# Side-chain changes in an antibody Fv against an HTH asnC-type protein

The target is an HTH asnC-type domain-containing protein from Methanomassiliicoccales.

Target sequence: MVAVDDMNRRILNLLKADGKLTYREIAAKLRRSPSTVRDRIRRMEDYNVILGYAAIVDREITGMKADAIVLADVEDGVSVRDLRKLNGVDGVAEVSAVSGDRRVIIRIRAHDSETLDTIISNKLIPAGLKDVEVRIIMEEIMRFPGTN

Starting Fv, numbered sequentially along each chain (H: heavy, L: light; target residues have no prefix): VH: EVQLQQSGPELVQPGASVKISCKTSGYDITDYATHWVKQSHGKSLEWIGGIKAYSNDTSYKQSFKDKATLTVDKSSSTAYMELNSLTSEDSAVYYCATMIFKYWGQGTLVTVSA VL: DILLTQSPAILSVSPGERVSFSCRASQSIYGNLHWFQQRINGSPRLLIEYADTLQSGIPSRFSGSGSGTDFTLTINSVESEDIADYYCQQRLRRPDTFGSGTKLEIK

Structure prediction before any mutation:
Amino acid sequence: MVAVDDMNRRILNLLKADGKLTYREIAAKLRRSPSTVRDRIRRMEDYNVILGYAAIVDREITGMKADAIVLADVEDGVSVRDLRKLNGVDGVAEVSAVSGDRRVIIRIRAHDSETLDTIISNKLIPAGLKDVEVRIIMEEIMRFPGTN
Amino acid sequence: EVQLQQSGPELVQPGASVKISCKTSGYDITDYATHWVKQSHGKSLEWIGGIKAYSNDTSYKQSFKDKATLTVDKSSSTAYMELNSLTSEDSAVYYCATMIFKYWGQGTLVTVSA
Amino acid sequence: DILLTQSPAILSVSPGERVSFSCRASQSIYGNLHWFQQRINGSPRLLIEYADTLQSGIPSRFSGSGSGTDFTLTINSVESEDIADYYCQQRLRRPDTFGSGTKLEIK
């Protein structure tokens, strides 16, 4: 088990703001040796404190014009946990259980509205989702550093 | 094998109440909602409402909200629908259904005499 | 409420013919369209879920298609046991609704 002490928290905060910082850059900011920073980062990676690194990409450049949030409930007899089967479905970026009448929120990124409707019809509905409400994301006002 | 066995036909007078039972077997009644459906003579199917046995959550079509009351007795694996203040328009066959409408009861004829 | 309009009200066909039943939703229900058969004096029987998923124990001559608002049930070679009323259902949005039905007759 890797404890998240004050130094690890400071490393994580720096990486959340800029994931491309080198060990030397982080070490300089923390007034520590680069080898200490490297060892701590590698341990956090090995113990799944750091789950991964990803580029945050402009959706307009990638052509994903139908970025949407889907609110839904599940059919009677379907568990919210059964929705794990949506993992890896192309276009489905995130599935979360939420409070309220519609107990599921799904982030979908699709090329166009026709593709979005196809994902809903062919993947979401057969998975047991109902009472579907779709909100197209018109503009991202703030994204960085996000929910990390 | 999943079975839903409904109570027998009812002949009742206007203004009375009737309670229809739907006894289930072959599955755990708490795993799926029990739905109730009305079919008037020569007409289509009309969803009345549903009940989840594990939470007692109910959902009703608005037109039935003051007409029907759904309950469940988990210990006997039996769902119930009570219809109150009966009129001739309530004369119909009533079905219970479960496992997302996969299994249906045999229907209960309710006749409201004038 | 989502209205399901079935057409025609009555289909009369000869044994062995291909027949198609139409169901149209008043608004998009994506793929949330389910088909039921009801023989005389019988309970409804689930044939197809989610527009095209044939249920276990249902003969392969039955098939379904469609999405959005327009849906079709097809029997590719009608048999005498297929004499029944056929209903479509949506349960995407409460209240759950059924179509008015199509009666299949064999001549």
């Amino acid at each position: 088990m890797v404890a998240v002490d004050d130094m690890n928290r400071r490393i994580l905060n720096l990486l959340k703001a800029d994931g491309k910082l080198t060990y030397r850059e982080i070490a300089a900011k923390l007034r520590r040796s680069p080898s200490t920073v490297r060892d701590r980062i590698r341990r956090m990676e090995d113990y799944n404190v750091i789950l991964g690194y990803a580029a945050i990409v402009d959706r307009e450049i990638t052509g994903m014009k139908a970025d949407a949030i889907v609110l839904a409930d599940v059919e009677d007899g379907v568990s919210v946990r059964d929705l794990r089967k949506l993992n890896g479905v192309d276009g489905v970026a995130e599935v979360s259980a939420v409070s309220g009448d519609r107990r599921v929120i799904i982030r979908i990124r699709a090329h166009d509205s026709e593709t979005l409707d196809t994902i809903i019809s062919n993947k979401l509905i057969p998975a047991g989702l109902k009472d579907v409400e779709v909100r197209i994301i018109m503009e991202e006002i703030m994204r960085f550093p996000g929910t990390n | 094998e999943v079975q839903l066995q409904q109570s027998g036909p009812e002949l009742v007078q206007p203004g009375a109440s009737v309670k229809i039972s739907c006894k289930t077997s072959g599955y755990d009644i708490t795993d799926y909602a029990t739905h109730w459906v009305k079919q008037s003579h020569g007409k289509s199917l009309e969803w009345i409402g549903g009940i989840k046995a594990y939470s007692n959550d109910t959902s009703y079509k608005q037109s039935f909200k003051d007409k029907a009351t759904l309950t469940v007795d988990k210990s006997s694996s039996t769902a119930y629908m009570e219809l109150n203040s009966l009129t001739s328009e309530d004369s119909a066959v009533y079905y219970c259904a479960t496992m997302i409408f996969k299994y249906w009861g045999q229907g209960t004829l309710v006749t409201v005499s004038a | 409420d989502i209205l399901l309009t079935q057409s025609p009200a009555i289909l009369s066909v000869s044994p062995g013919e291909r027949v198609s039943f139409s169901c149209r939703a008043s608004q998009s229900i994506y793929g949330n369209l389910h088909w039921f058969q009801q023989r005389i004096n019988g309970s409804p029987r689930l044939l197809i879920e989610y527009a095209d998923t044939l249920q276990s124990g249902i003969p392969s001559r039955f098939s379904g298609s469609g999405s959005g608002t327009d849906f079709t049930l097809t029997i590719n070679s009608v048999e005498s046991e297929d004499i029944a009323d056929y209903y479509c259902q949506q349960r995407l949005r409460r209240p759950d609704t059924f179509g008015s039905g199509t009666k299949l007759e064999i001549k």

All structures here are computed models, and every binding outcome is a prediction drawn from them rather than a measurement.

## H:I100→Y

H:I100, in CDR-H3, rests against the target's E75. With tyrosine there, predicted affinity decreases sharply. The mutant has no reliable modelled pose, so the cause is uncertain, though a rigid ring may fit poorly beside this acidic loop.

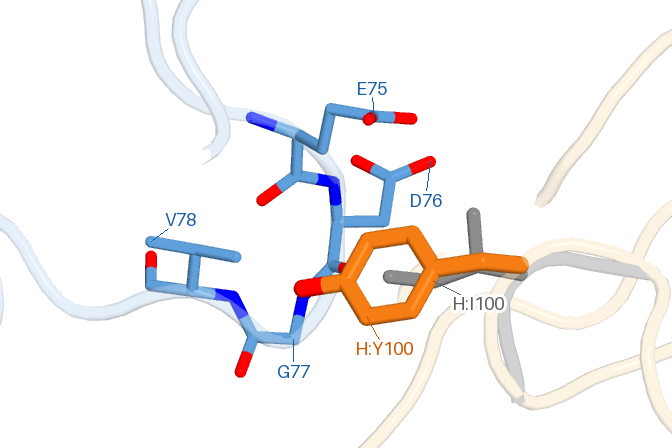
H:I100→Y overlaid on the parent's pose near E75 and D76, with the old side chain gray, the new one orange and target residues blue. Here and below, any dashes link polar atoms that lie close in one sampled model; some don't hold up in repeat predictions, and the text doesn't count them.

## L:N32→S

L:N32, in CDR-L1, leans on I125 in a target helix. The mutant is predicted to bind more tightly and becomes the parent. Serine only grazes I125, so the benefit may come from moving a larger polar group away from a hydrophobic side chain.

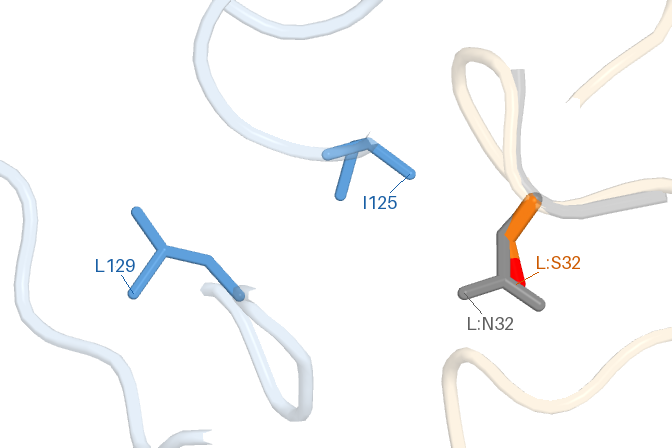
L:N32→S with target residues I125 and L129.

## L:G31→S

Next door, L:G31 makes only glancing contact with S121 and I125. Serine brings a predicted gain and is carried forward. It sits against S121 and hydrogen-bonds to its backbone, while framework residue L:S67 also gains a hydrogen bond to S121. These bonds probably anchor the light chain to the helix.

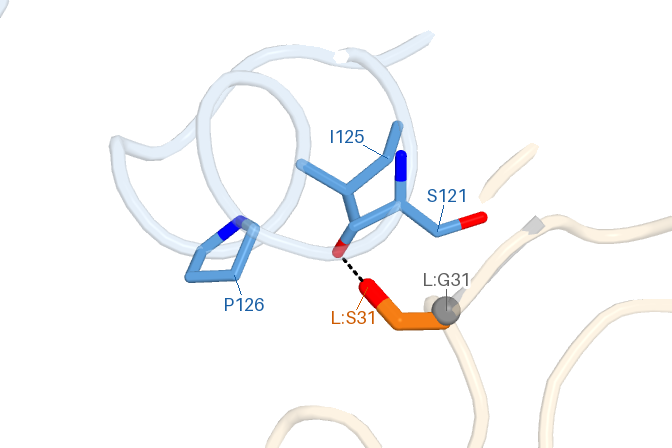
L:G31→S with target residues S121, I125 and P126.

## H:H35→Y and L:R93→Y

H:H35 just brushes D76. L:R93, in CDR-L3, forms a salt bridge with D131 and a hydrogen bond to the V132 backbone, but lies near the like-charged R102. Predicted affinity is lower for the pair, and the parent stays.

H:Y35 still only brushes D76. L:Y93 keeps the backbone bond and lies against D131 and V132, without the salt bridge. Elsewhere, L:R94 gains a salt bridge to D73, while L:Y30 loses V132. Giving up the D131 charge pair may be costly, but neither change is tested alone.

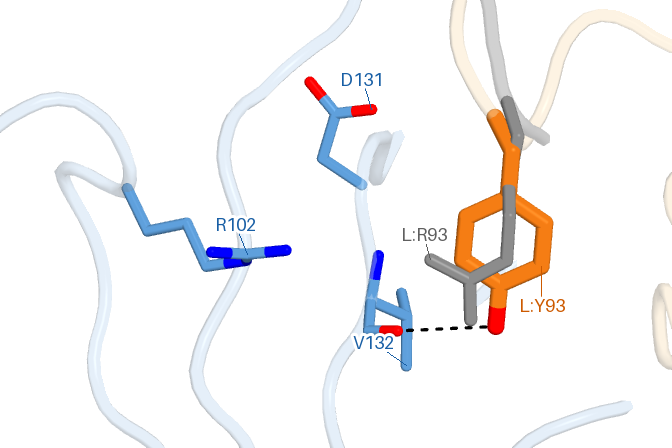
L:R93→Y with target residues R102, D131 and V132.

## H:S55→E

H:S55, in CDR-H2, has no lasting contact with the target. Glutamate leaves predicted affinity about the same and is not kept. It finds no partner either, so its charge probably faces solvent.

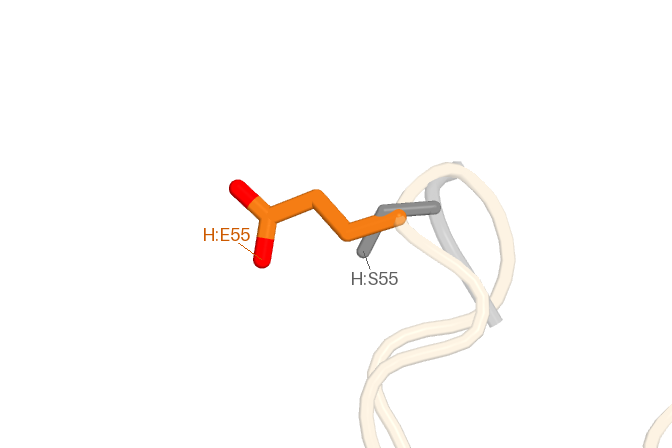
H:S55→E, with no target residue close enough to draw.

## L:R94→S

L:R94 lies near K130, placing two positive charges together. Serine makes little difference to predicted binding, and the parent stays. The new residue has no stable contact. Removing a repulsion sounds useful, but these flexible side chains may already avoid each other.

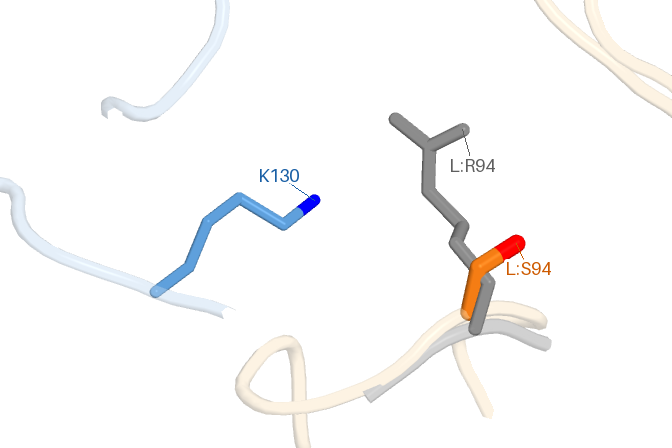
L:R94→S with target residue K130.

## L:Y30→H and L:R94→V

L:Y30 nestles against I120, S121, I125 and V132, a mostly hydrophobic patch, and L:R94 is near K130. This mutant is predicted to bind more weakly and is set aside.

Histidine keeps the helix contacts but no longer reaches V132, and valine makes no steady contact. Since serine is tolerated at L:94, the smaller, more polar ring at L:30 is the likelier cause, though it is not isolated.

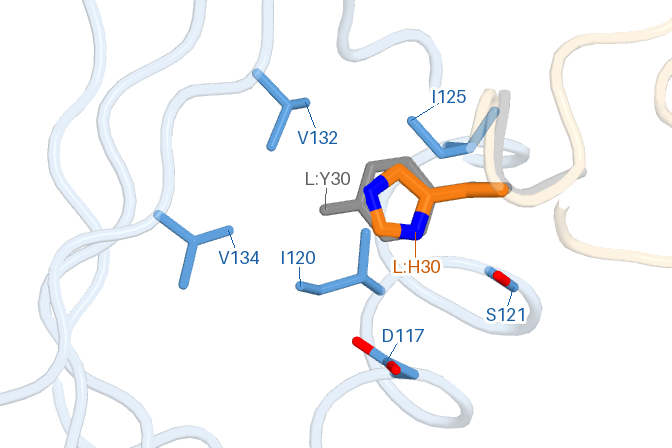
L:Y30→H with target residues I120, S121, I125 and V132.

## L:Y30→W and L:L92→E

L:Y30 covers that same patch, while L:L92 lies against K130 and V132 and shares a backbone-to-backbone hydrogen bond with D131. The result is a large predicted loss, and both changes are dropped. No dependable pose emerges. Tryptophan might crowd the patch, or glutamate might bury a charge beside V132 and the acidic D131.

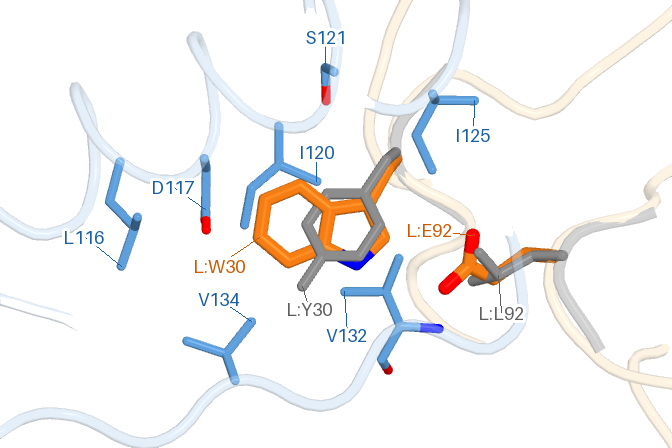
L:Y30→W and L:L92→E overlaid on the parent's pose near I120, I125 and V132.

## H:T30→D

H:T30, in CDR-H1, does not engage the target consistently. Predicted affinity is essentially unchanged with aspartate, so threonine stays. The new side chain is likewise unengaged, suggesting that this position lies outside the interface.

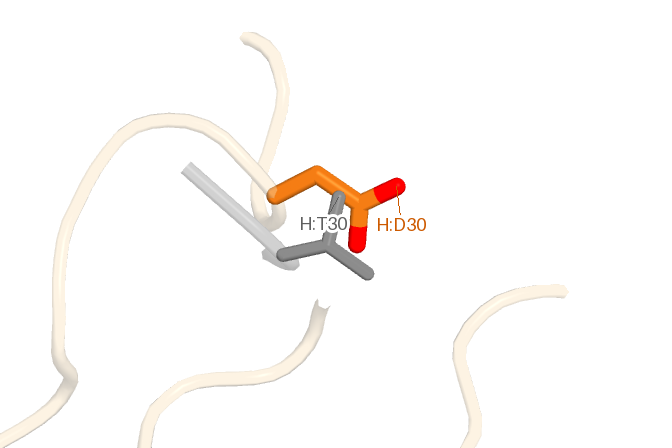
H:T30→D, with no target residue within drawing range.

## L:Y50→W

L:Y50, in CDR-L2, hydrogen-bonds to E75 and rests on I125 and P126. Tryptophan is expected to hurt substantially and is rejected. It still covers I125 and P126, but trades the E75 bond for one to the I125 backbone. Tyrosine's hydroxyl probably supplies a link that a larger ring cannot replace.

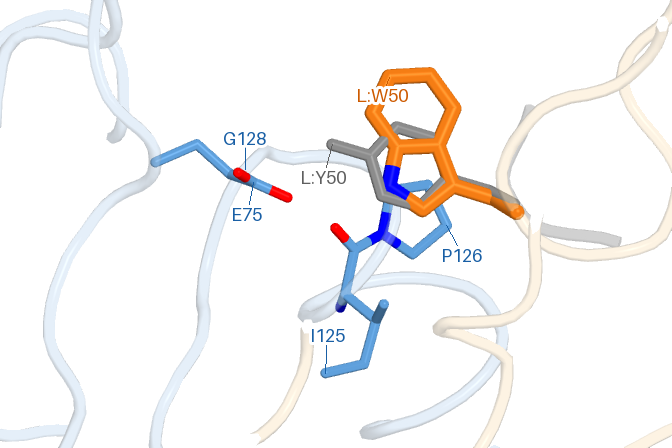
L:Y50→W with target residues E75, I125 and P126.

## H:Y32→R and L:Y50→T

H:Y32 lies against G77, and L:Y50 spans E75, I125 and P126. Together the changes lower predicted affinity, and neither is kept.

H:R32 forms a salt bridge with D76, but L:T50 retains only P126. In addition, L:Y30 loses I125 and V132, and L:R93 loses its bridge to D131. These losses plausibly outweigh the new charge pair, although arginine's own effect is unknown.

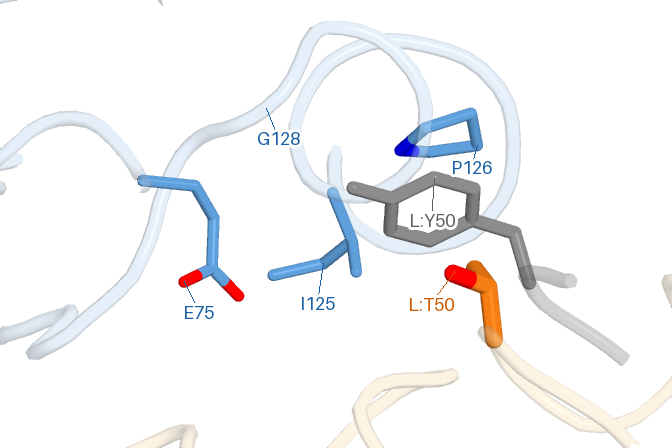
L:Y50→T with target residues E75, I125 and P126.

## H:N56→G

H:N56, in CDR-H2, has no regular partner on the target. Glycine gives neither a predicted gain nor a loss and is not adopted. It makes no steady contact either, so the asparagine side chain appears dispensable.

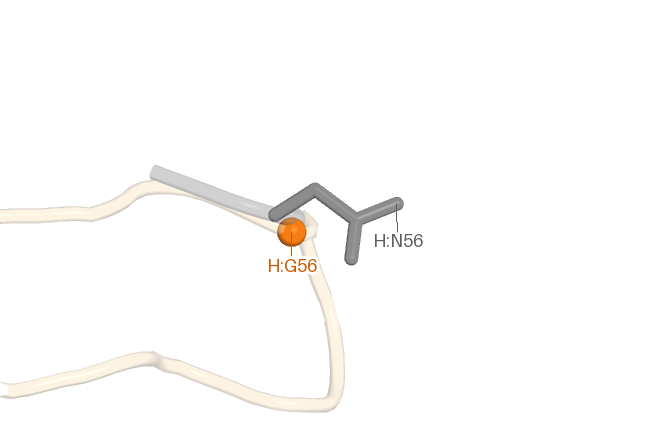
H:N56→G, with no target residue near enough to show.

## L:S31→F

L:S31 touches S121 and hydrogen-bonds to its backbone. With phenylalanine, predicted affinity is far lower, and serine stays. The complex cannot be modelled with confidence. A bulky ring that cannot hydrogen-bond may be hard to accommodate so close to the helix.

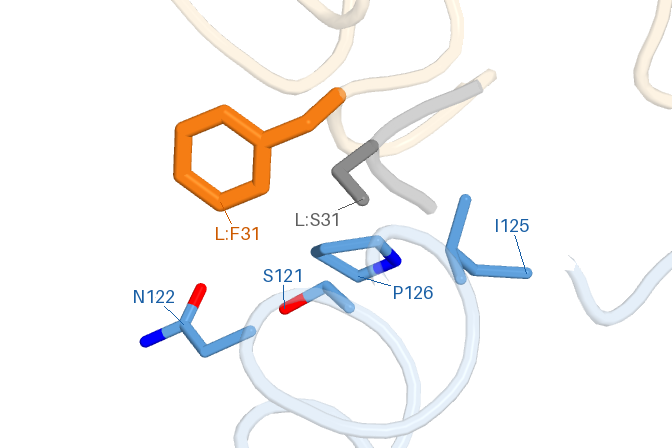
L:S31→F with target residues S121, N122 and I125.

## L:Y50→V

L:Y50 joins E75 to the I125 and P126 surface. Valine produces a predicted loss and is discarded. It keeps both hydrophobic contacts but cannot hydrogen-bond to E75, and L:Y30 slips off I125 and V132. All three replacements at L:50 lack the E75 bond, which suggests that it matters.

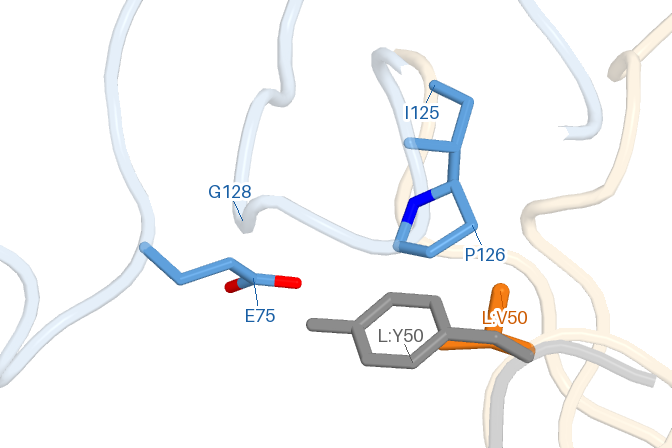
L:Y50→V with target residues E75, I125 and P126.

## L:S31→K

Here lysine replaces the serine that bonds to the S121 backbone. The mutant is predicted to bind about as well as the parent, which is retained. Lysine still touches S121 and hydrogen-bonds to N122 instead. A long side chain thus seems acceptable if it is flexible and finds a polar partner.

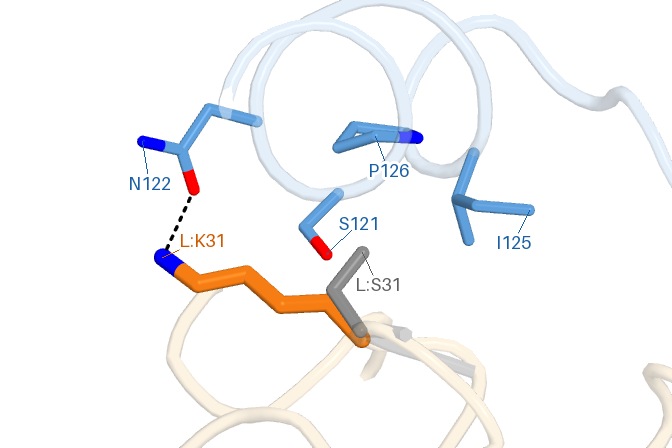
L:S31→K with target residues S121 and N122.

## L:L92→F

L:L92 contacts K130 and V132, and its backbone pairs with that of D131. Predicted affinity holds roughly level, so leucine stays. Phenylalanine keeps V132 and the backbone bond while exchanging K130 for I125, apparently an even trade.

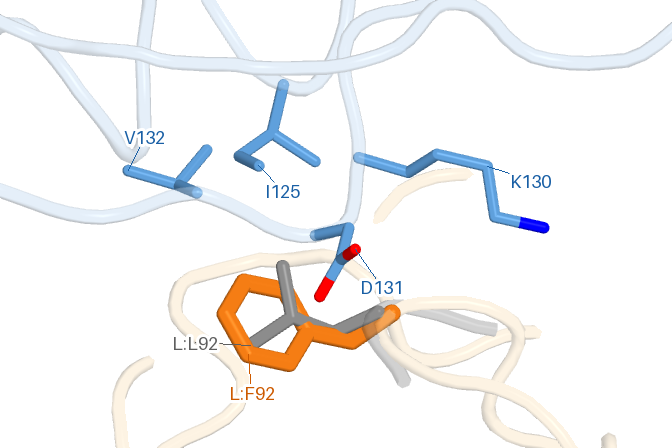
L:L92→F with target residues I125, K130, D131 and V132.

## H:H35→N and H:I100→R

H:H35 skims D76, and in this parent H:I100 lies against both E75 and D76. Predicted affinity increases, and both changes are carried forward.

H:N35 has no steady target contact. H:R100 rests against E75 and hydrogen-bonds to the D76 backbone, while H:A33 loses its packing against D76. A flexible, positive side chain plausibly suits this acidic loop better than isoleucine or tyrosine, though no salt bridge is modelled. Because the changes arrive together, neither can take the credit alone.

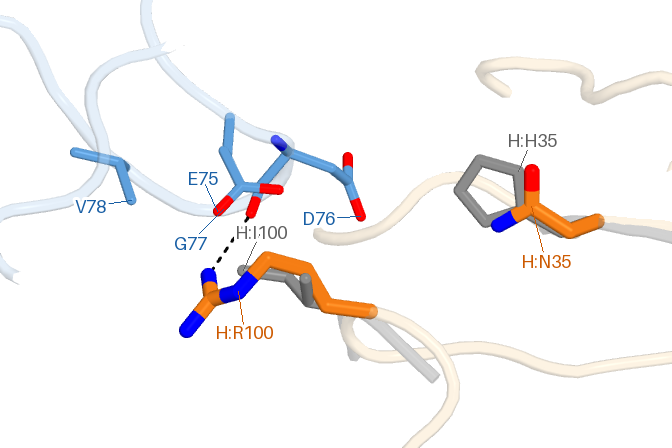
H:I100→R and H:H35→N with target residues E75, D76 and G77.

## What this target wants from a binder

The best design combines L:G31→S, L:N32→S, H:H35→N and H:I100→R. It is predicted to bind much more tightly than the starting Fv, and its modelled interface is moderately confident.

Final sequence: VH: EVQLQQSGPELVQPGASVKISCKTSGYDITDYATNWVKQSHGKSLEWIGGIKAYSNDTSYKQSFKDKATLTVDKSSSTAYMELNSLTSEDSAVYYCATMRFKYWGQGTLVTVSA VL: DILLTQSPAILSVSPGERVSFSCRASQSIYSSLHWFQQRINGSPRLLIEYADTLQSGIPSRFSGSGSGTDFTLTINSVESEDIADYYCQQRLRRPDTFGSGTKLEIK

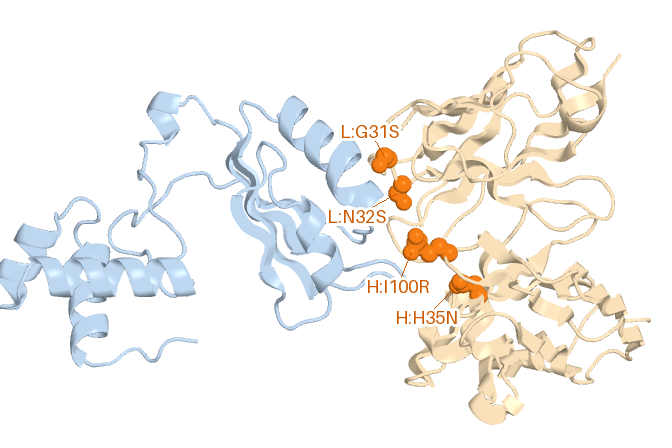
The whole final complex, with the target pale blue, the binder pale orange and side chains that differ from the start as orange spheres.

Around the acidic E75 and D76 loop, the predictions favor hydrogen-bond donors and positive charge. L:Y50 hydrogen-bonds to E75, L:R91 forms a salt bridge with it, and H:R100, tested only alongside H:N35, reaches the D76 backbone. H:Y32 and H:A33 also contact this loop.

Along I120, S121, I125 and P126, the models favor tyrosines at L:30 and L:50, with serine at L:32 and a hydrogen-bonding residue, serine or lysine, at L:31. Beside D131 and V132, they support leucine or phenylalanine at L:92 and, more tentatively, arginine at L:93.

The predictions argue against tyrosine at H:100, phenylalanine at L:31 and giving up the link between L:Y50 and E75. Combining tryptophan at L:30 with glutamate at L:92 is also expected to hurt badly. The single changes tried at H:30, H:55, H:56 and L:94 have little predicted effect.